# Side chains at the interface between a nanobody and a bacterial monooxygenase

Our target was a bacterial antibiotic biosynthesis monooxygenase: MIYVTAFLEVKPGNRAKLVEEFQKIVPEVLAEEGCLGYVPTIDTADPVVDAQTVRPEVVTVVEQWESPAALKAHLDAPHMAAFRERVGDILENVTLYVTEPTQ

Our starting binder was a nanobody of 124 residues: EVQVVESGGGLVQPGGSLRLSCAASGFASGTKIILIAWYRQAPGNQHERVAIIMEDGSTKYRDSVKGRFTISRDNAKNTGYLQMNSLKSEDTAVYYCATASIDEILKKGKTLYWGQGTQVTVSS

Structure prediction before any mutation:
């Protein structure tokens, strides 16, 4: 089992559009072999803790996959390629971390 | 509160058949269950997806069960079914149903709701 945390920063004013596009692909991603979780999120409107900086132009996707192979197949999937084409012009930056349980 | 309950497991001879049911309840009114999936786990093995059916009726199967298992759903009852034919000893496992709704994911961050499992044993 592995976890993915992906931060997608959009050009100003485009977060709602990115959220809408993610909502459209969630069913297709959940149908992929090895997908255990796929949750698009946004920062809370106000900081919850002192260490938090609220990022108004970021969508954070919290994911779980059975294996690295499942994640690779996901990134290569046609619906993900189509998604990247639909949103590519509104994206500023993408940072992705792949992590695993410490034991 | 959302609940997923499996039924229909049991002991069957090789070559026999079983039909599993997955009843989902407790979703908010108007919620769509976007998928129903069956997973299984045998002792000493990893958890594996057996079949999935989407809201539109499209299906996917694990290669080892293609042609023997059929997944279906009744959207009006929020119920899924797994018809298992030509059962083999290798099919012996606890079978789990999983469901998802887009509203639960987007509003609560809860991707899959799991049942408690039903035992399927294929033995002479």
């Amino acid at each position: 089992m592995i976890y993915v945390t992906a931060f997608l920063e959009v050009k100003p004013g485009n977060r709602a559009k990115l959220v809408e596009e993610f909502q459209k692909i969630v069913p297709e991603v959940l149908a992929e072999e090895g997908c255990l979780g796929y949750v698009p999120t946004i920062d809370t409107a106000d900081p919850v803790v002192d260490a938090q900086t609220v990022r108004p132009e970021v969508v954070t996707v919290v994911e779980q996959w059975e294996s690295p192979a499942a994640l690779k197949a996901h990134l290569d999937a046609p619906h993900m390629a189509a998604f990247r084409e639909r949103v590519g012009d509104i994206l500023e930056n993408v940072t992705l971390y792949v992590t695993e349980p410490t034991q | 509160e959302v609940q997923v309950v499996e039924s229909g497991g049991g002991l069957v001879q090789p070559g026999g058949s079983l039909r599993l049911s997955c009843a989902a309840s407790g979703f908010a009114s108007g919620t769509k269950i976007i998928l129903i999936a069956w997973y299984r786990q045998a002792p000493g093995n990893q958890h594996e997806r057996v079949a999935i059916i989407m809201e539109d009726g499209s299906t996917k199967y694990r290669d080892s069960v293609k042609g023997r298992f059929t997944i279906s759903r009744d959207n009006a009852k929020n119920t899924g079914y797994l018809q298992m034919n030509s059962l083999k000893s290798e099919d012996t496992a606890v079978y789990y149903c999983a469901t998802a709704s887009i509203d639960e994911i987007l509003k609560k961050g809860k991707t899959l709701y799991w049942g408690q499992g039903t035992q399927v044993t294929v033995s002479s």

Picture the site in three parts. The target's helices supplied Val19, Phe22, Gln23, Val26, Pro27, Leu30 and Ala31, a mostly hydrophobic surface. Beside them ran a strand, from Leu36 through Gly37, Tyr38 and Val39 to Pro40. Loops added Cys35 and an acidic edge of Glu32, Glu33 and Glu66.

All the structures and binding effects I describe were computed, and none was measured. We will compare each design with the running best from which it was made. Residues are numbered sequentially along each chain, without an antibody numbering scheme.

## 1. p.Leu106Met

The first design, p.Leu106Met, scored far above the start and became the running best. In the binder's CDR3 loop, methionine lay against target Gln23 and Pro40, just as leucine had. Nearby, binder Thr111 gained a hydrogen bond to the target's Tyr38 backbone, binder Ile102 reached target Gln23, and binder Ile105 left target Leu30 and Val39. Perhaps the longer side chain let the loop settle differently.

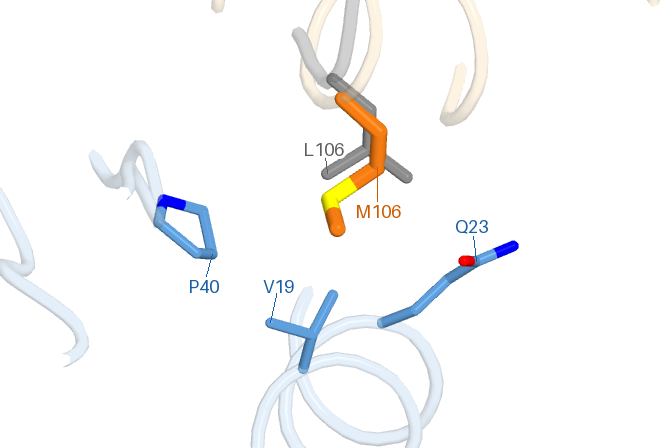
Here is p.Leu106Met, with the old side chain gray, the new one orange, and target Val19, Gln23 and Pro40 blue. Throughout, dashed lines are the polar contacts of just the one model drawn; only those that persist from model to model count as bonds in the text.

## 2. p.Leu35Tyr + p.Ile105Leu

Together, p.Leu35Tyr + p.Ile105Leu were predicted to weaken binding greatly. Binder Leu35, in CDR1, had rested on target Leu30, and binder Ile105, in CDR3, on target Val26. The model could not place this variant reliably, so the cause could have been the bulky ring, the altered branching or both.

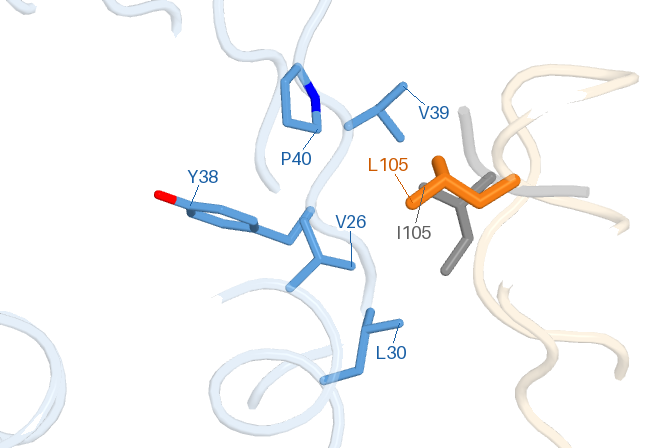
The swap p.Ile105Leu is shown near target Val26, Leu30 and Val39.

## 3. p.Leu35Ala + p.Thr111Ala

With p.Leu35Ala + p.Thr111Ala, the nanobody was much less likely to bind, by the model. Binder position 35 let go of target Leu30. In CDR3, Thr111 had touched target Leu30 and Gly37 and bonded to the Tyr38 backbone, whereas alanine only grazed the strand. The lost bond was a plausible cause, though this pair alone could not establish that.

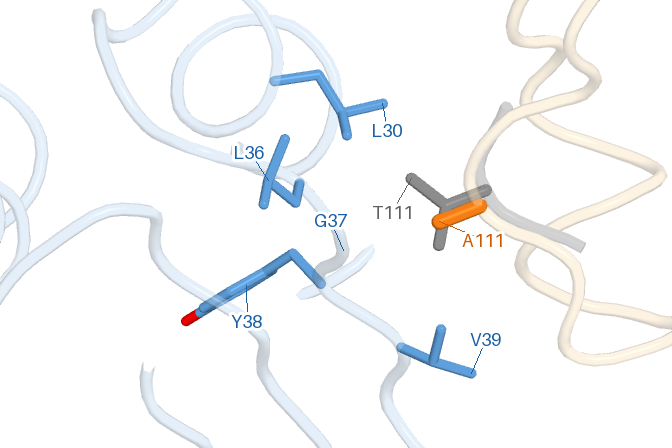
This view sets p.Thr111Ala beside target Leu30, Gly37 and Tyr38.

## 4. p.Thr111Met + p.Leu112Val

Next came p.Thr111Met + p.Leu112Val, which scored far below the running best. These CDR3 neighbours had held the target's strand, threonine at Gly37 and Tyr38 and leucine at Leu36. No dependable complex emerged. Methionine lacked the hydroxyl and valine had less reach, and either might have loosened that hold.

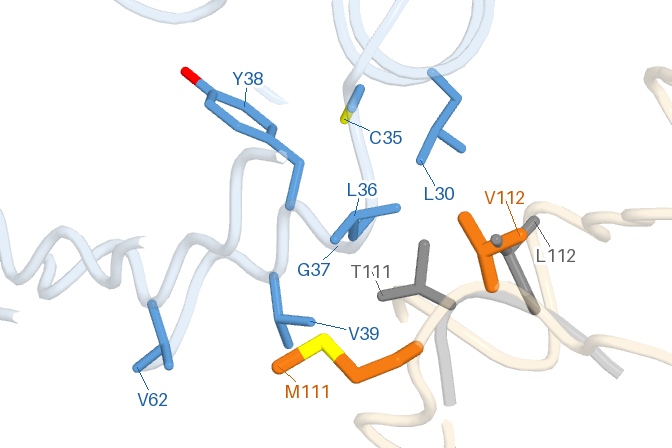
Both p.Thr111Met + p.Leu112Val appear with target Leu30, Leu36, Gly37 and Tyr38.

## 5. p.Ile105Leu + p.Lys108Tyr

For p.Ile105Leu + p.Lys108Tyr, the prediction was much weaker binding. Binder Ile105 had touched target Val26, while Lys108, also in CDR3, had no regular partner. The new arrangement was uncertain. Leucine at 105 had now featured in two poor designs, which cast suspicion on it without isolating its effect.

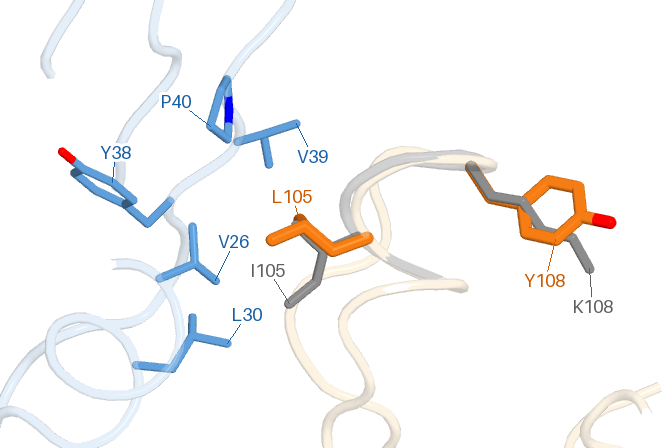
We see p.Ile105Leu + p.Lys108Tyr with target Val26, Val39 and Pro40.

## 6. p.Thr111Ile

On its own, p.Thr111Ile made binding far less likely, by the model. Threonine had fitted against target Leu30 and Gly37 while bonding to the Tyr38 backbone; the variant had no convincing placement. Isoleucine kept the branching but replaced the hydroxyl with a larger, nonpolar group. I infer that this spot favored a small side chain able to hydrogen bond.

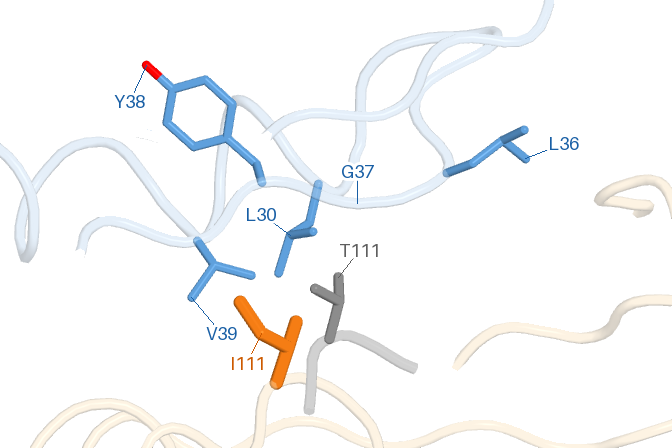
Target Leu30, Gly37 and Tyr38 are drawn around p.Thr111Ile.

## 7. p.Ile102Leu + p.Leu112Trp

The pair p.Ile102Leu + p.Leu112Trp was predicted to strengthen binding, and both CDR3 swaps were carried forward. Binder position 102 stayed on target Gln23 and Val26, while position 112 moved from target Leu36 to Leu30. Elsewhere, binder Leu35, Met54 and Ile105 picked up target Ala31, Glu28 and Leu30, respectively. Broader packing may have outweighed the loss of hydrogen bonds to the target backbone at Glu32 and Tyr38, but neither swap could take sole credit.

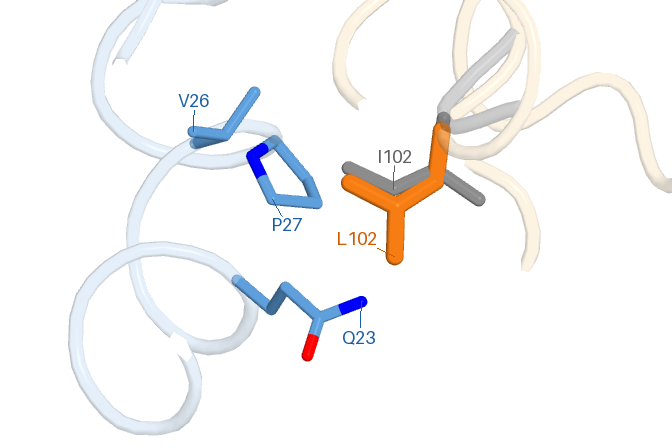
The swap p.Ile102Leu appears beside target Gln23, Val26 and Pro27.

## 8. p.Leu35Gly + p.Gly109Phe

The design with p.Leu35Gly + p.Gly109Phe scored far below the new running best. Binder Leu35 had covered target Leu30 and Ala31, and Gly109, in CDR3, had just brushed target Val39. No trustworthy structure showed what replaced those contacts. Because glycine allows unusual backbone angles, adding one or removing one might have disturbed a loop.

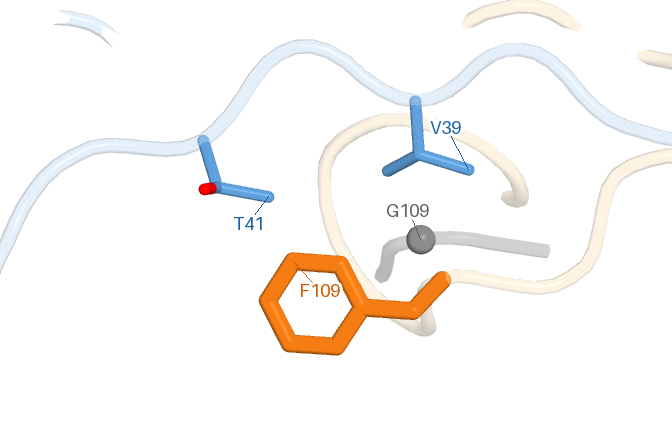
Here p.Gly109Phe is drawn with target Val39 and Thr41.

## 9. p.Thr111Gly

The single swap p.Thr111Gly was predicted to weaken binding. Threonine had sat against target Leu30 and Gly37, and glycine made no lasting contact. Binder Trp112 gained target Leu36, while binder Met54 lost target Glu28. Notice that the running best lacked the bond to target Tyr38, which suggested that threonine also contributed through packing or loop shape.

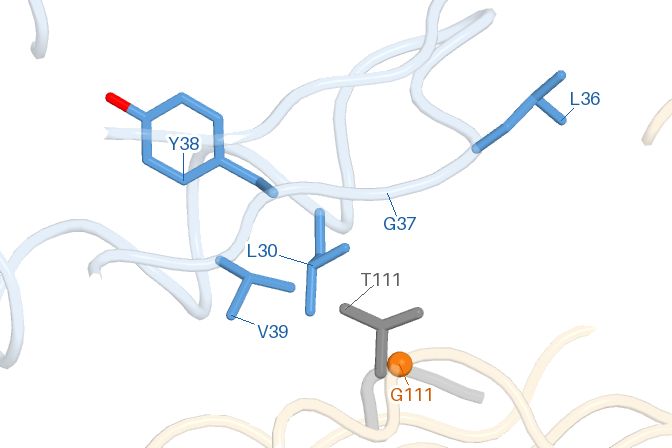
This close-up shows p.Thr111Gly near target Leu30, Leu36 and Gly37.

## 10. p.Met106Lys + p.Trp112Val

By the model, p.Met106Lys + p.Trp112Val left the nanobody much less likely to bind. Lysine gave up methionine's contacts with target Gln23 and Pro40, plausibly because a charge suited that largely nonpolar patch poorly. Valine touched target Leu36 in place of Leu30. In the binder's framework, His47 gained a hydrogen bond to target Glu66, but Arg49 lost its salt bridge to target Glu33.

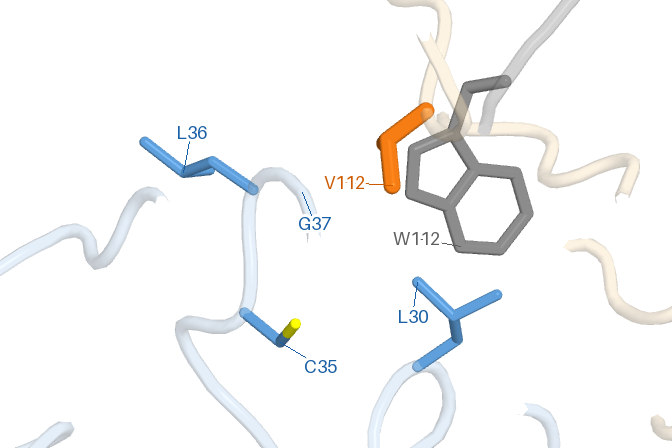
Target Leu30, Cys35 and Leu36 accompany p.Trp112Val.

## 11. p.Leu35Lys + p.Lys60Ser

Combining p.Leu35Lys + p.Lys60Ser gave a design that scored far below the running best. Binder Leu35 had lain on target Leu30 and Ala31, while Lys60, in CDR2, had skimmed target Ala31 and Glu32. A new charge beside hydrophobic surface may have been costly, but the complex was too uncertain to tell.

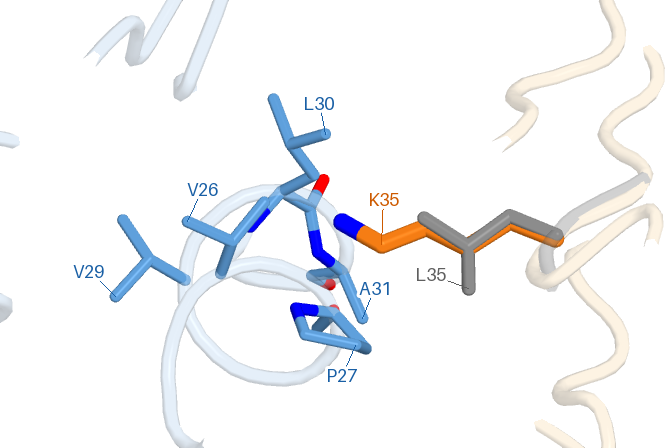
With the variant laid onto the earlier design's pose, p.Leu35Lys appears near target Pro27, Leu30 and Ala31.

## 12. p.Met54Val + p.Gly109Tyr

Binding was predicted to weaken sharply with p.Met54Val + p.Gly109Tyr. Binder Met54, in CDR2, had reached target Pro27 and Glu28, and binder Gly109 had been at the fringe of target Val39. The model settled on no clear arrangement. Valine may have fallen short of the helix, or tyrosine may have crowded the strand.

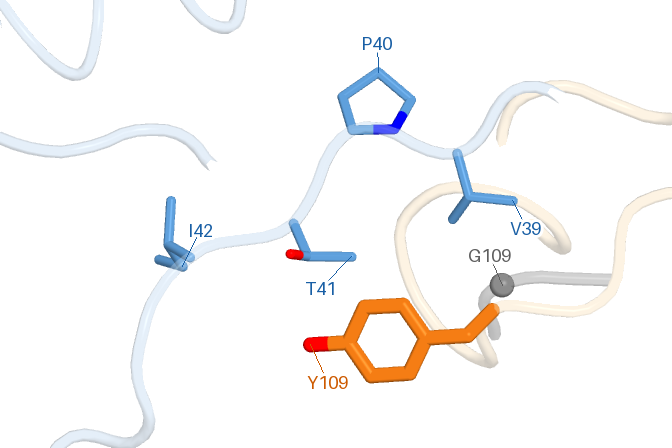
We see p.Gly109Tyr alongside target Val39, Pro40 and Thr41.

## 13. p.Gly109Leu + p.Thr111Ala

A nanobody carrying p.Gly109Leu + p.Thr111Ala was far less likely to bind, by the model. Glycine had lightly touched target Val39, and threonine had met target Leu30 and Gly37. The new contacts could not be read with confidence. Since changing binder Thr111 alone had already been costly, this told us little about position 109.

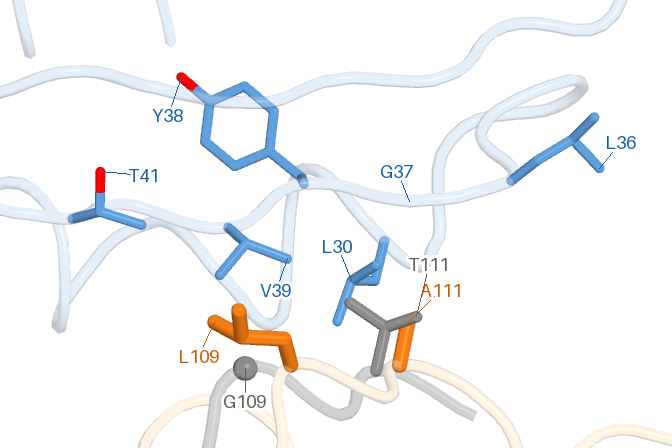
The pair p.Gly109Leu + p.Thr111Ala is shown with target Leu30, Gly37, Tyr38 and Val39.

## 14. p.Met106Tyr + p.Gly109Met

With p.Met106Tyr + p.Gly109Met, the design scored far below the running best. Binder Met106 had lain against target Gln23 and Pro40, with binder Gly109 close to target Val39. Without a reliable complex, contacts offered no explanation. Burying tyrosine's hydroxyl and losing the glycine were both possible costs.

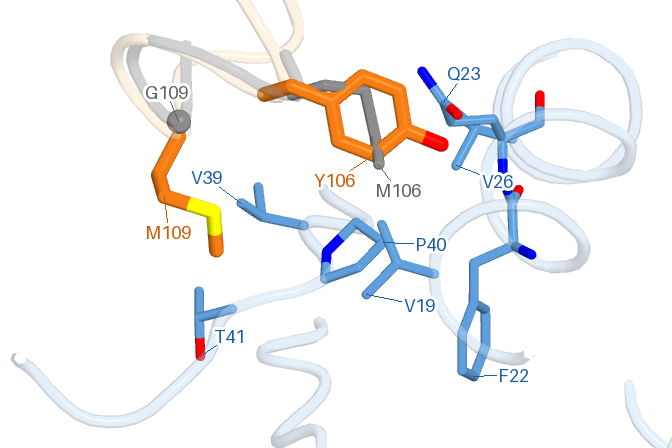
Laid onto the earlier design's pose, p.Met106Tyr + p.Gly109Met appear with target Phe22, Gln23, Val39 and Pro40.

## 15. p.Met106Phe + p.Trp112Phe

With p.Met106Phe + p.Trp112Phe, the design scored above the running best and replaced it. Binder Phe106 kept target Gln23 and Pro40 and added Val19, Phe22 and Val26, so a nonpolar ring seemed to suit the pocket between helix and strand. Binder Phe112 touched target Leu36 as well as Leu30, and binder Thr111 regained its bond to target Tyr38, although some helix contacts were lost elsewhere. The improvement belonged to the pair.

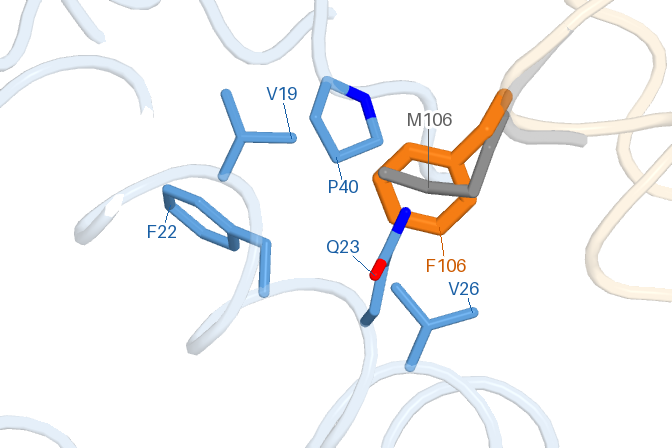
Target Val19, Phe22, Gln23, Val26 and Pro40 are drawn around p.Met106Phe.

## 16. p.Lys60Tyr + p.Thr111Tyr

The swaps p.Lys60Tyr + p.Thr111Tyr were predicted to weaken binding severely. Binder Lys60 had hardly reached target Ala31, whereas binder Thr111 had nestled against target Leu30 and Gly37 and bonded to Tyr38. The variant found no secure placement. My inference is that a large ring fitted poorly so near the strand, though the other swap may have contributed.

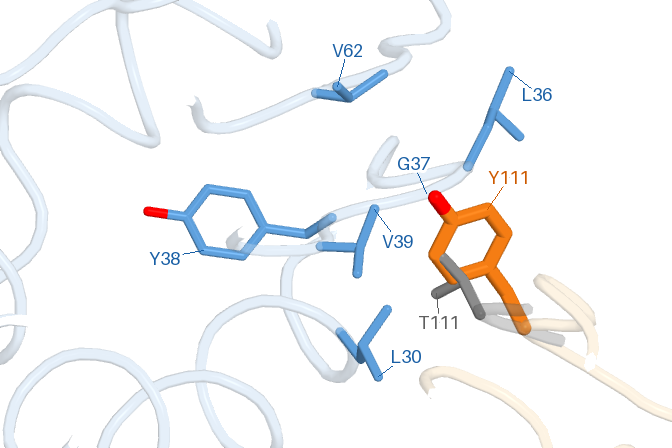
Here is p.Thr111Tyr with target Leu30, Gly37 and Tyr38.

## 17. p.Leu35Ala + p.Phe112Trp

By the model, p.Leu35Ala + p.Phe112Trp made the nanobody more likely to bind, and this became the running best. Tryptophan kept the packing on target Leu30 and Leu36 and added a hydrogen bond to the target's Cys35 backbone, presumably through the ring NH that phenylalanine lacks. Binder Ala35 and Thr111 came away from target Leu30, but binder Ile34 now reached it, and binder Arg49 recovered its bond to target Glu32. Alanine at 35 was therefore at least tolerated here.

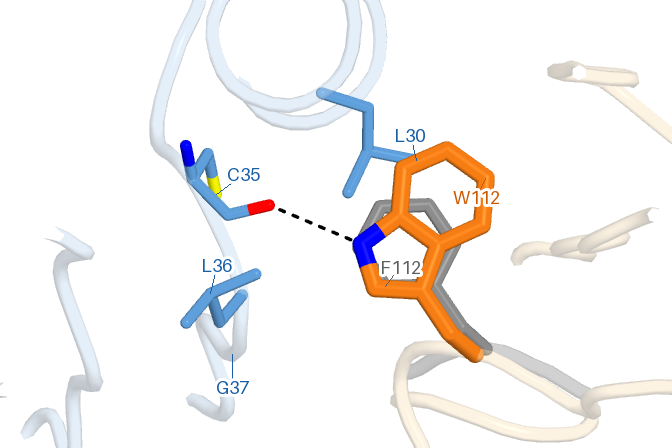
The swap p.Phe112Trp appears beside target Leu30, Cys35 and Leu36.

## 18. p.Thr111Lys

Taken alone, p.Thr111Lys scored far below the running best. Threonine had rested on target Gly37 and bonded to the Tyr38 backbone, and with lysine the model gave no credible complex. A long, charged side chain probably could not reproduce that close fit.

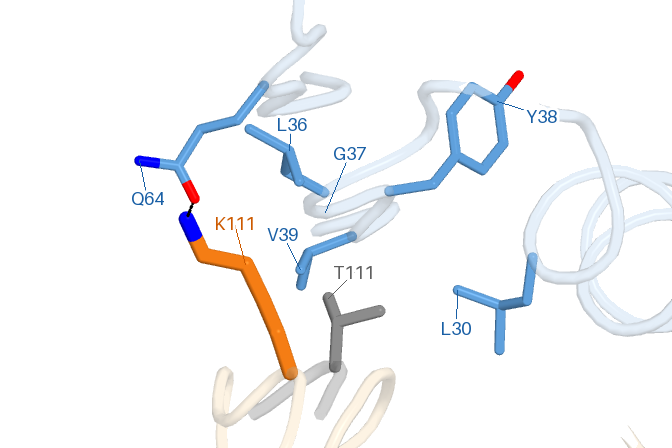
This view shows p.Thr111Lys with target Gly37, Tyr38 and Gln64.

## 19. p.Thr111Ala

The swap p.Thr111Ala was predicted to weaken binding greatly. Alanine still touched target Gly37, but the hydrogen bond to the target's Tyr38 backbone was gone. With no other contact changing, this pointed to threonine's hydroxyl. The contacts did not explain why glycine, in an earlier background, had cost less.

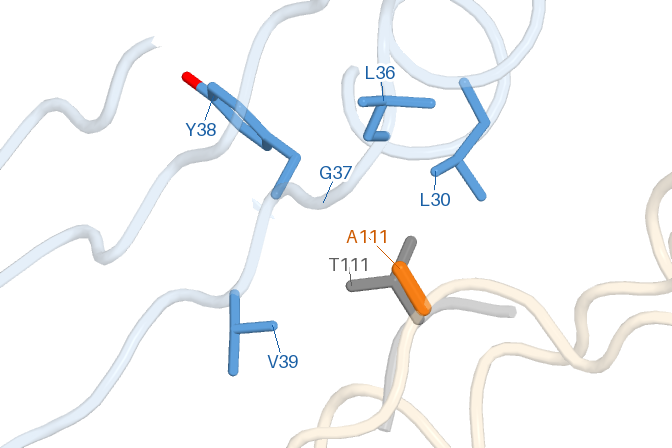
Target Leu36, Gly37 and Tyr38 are shown around p.Thr111Ala.

## The overall best

Design 17 was the overall best and scored far above the start. It carried p.Leu35Ala + p.Ile102Leu + p.Leu106Phe + p.Leu112Trp, and its interface was predicted with confidence.

Its sequence was: EVQVVESGGGLVQPGGSLRLSCAASGFASGTKIIAIAWYRQAPGNQHERVAIIMEDGSTKYRDSVKGRFTISRDNAKNTGYLQMNSLKSEDTAVYYCATASLDEIFKKGKTWYWGQGTQVTVSS

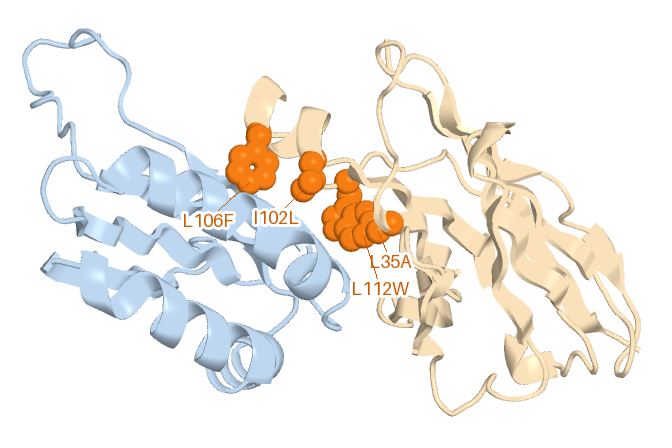
The whole final complex shows the target in pale blue, the binder in pale orange, and the side chains that differ from the start as orange spheres.

## What this target wanted from a binder

So what should you take away? The predictions favored a CDR3 that covered hydrophobic surface while hydrogen bonding to the target's backbone. At binder position 111 they favored threonine, small and polar, against target Gly37 and Tyr38. Every replacement scored lower, including isoleucine, glycine, lysine and alanine tried alone.

On either side, they favored large hydrophobic residues. At binder 106, methionine outscored leucine, and the best design placed phenylalanine among target Val19, Phe22, Val26 and Pro40. At binder 112, tryptophan combined packing on target Leu30 and Leu36 with a bond to the Cys35 backbone. Both aromatics arrived in paired swaps, so their separate shares remained uncertain.

Around that core, the binder's nonpolar Ile34, Met54, Leu102 and Ile105 covered the target helix from Val26 to Ala31. Binder Arg49 bonded to the target backbone at Ala31 and Glu32, and binder Arg62 formed a salt bridge with target Glu33, though neither arginine was varied. Alanine sufficed at binder 35.

As for what to avoid, the predictions disfavored designs that replaced binder Gly109, put lysine or tyrosine at 35 or 106, put leucine at 105, or shortened 54 or 112 to valine, all on evidence from paired swaps. Their clearest preference was to keep threonine at 111.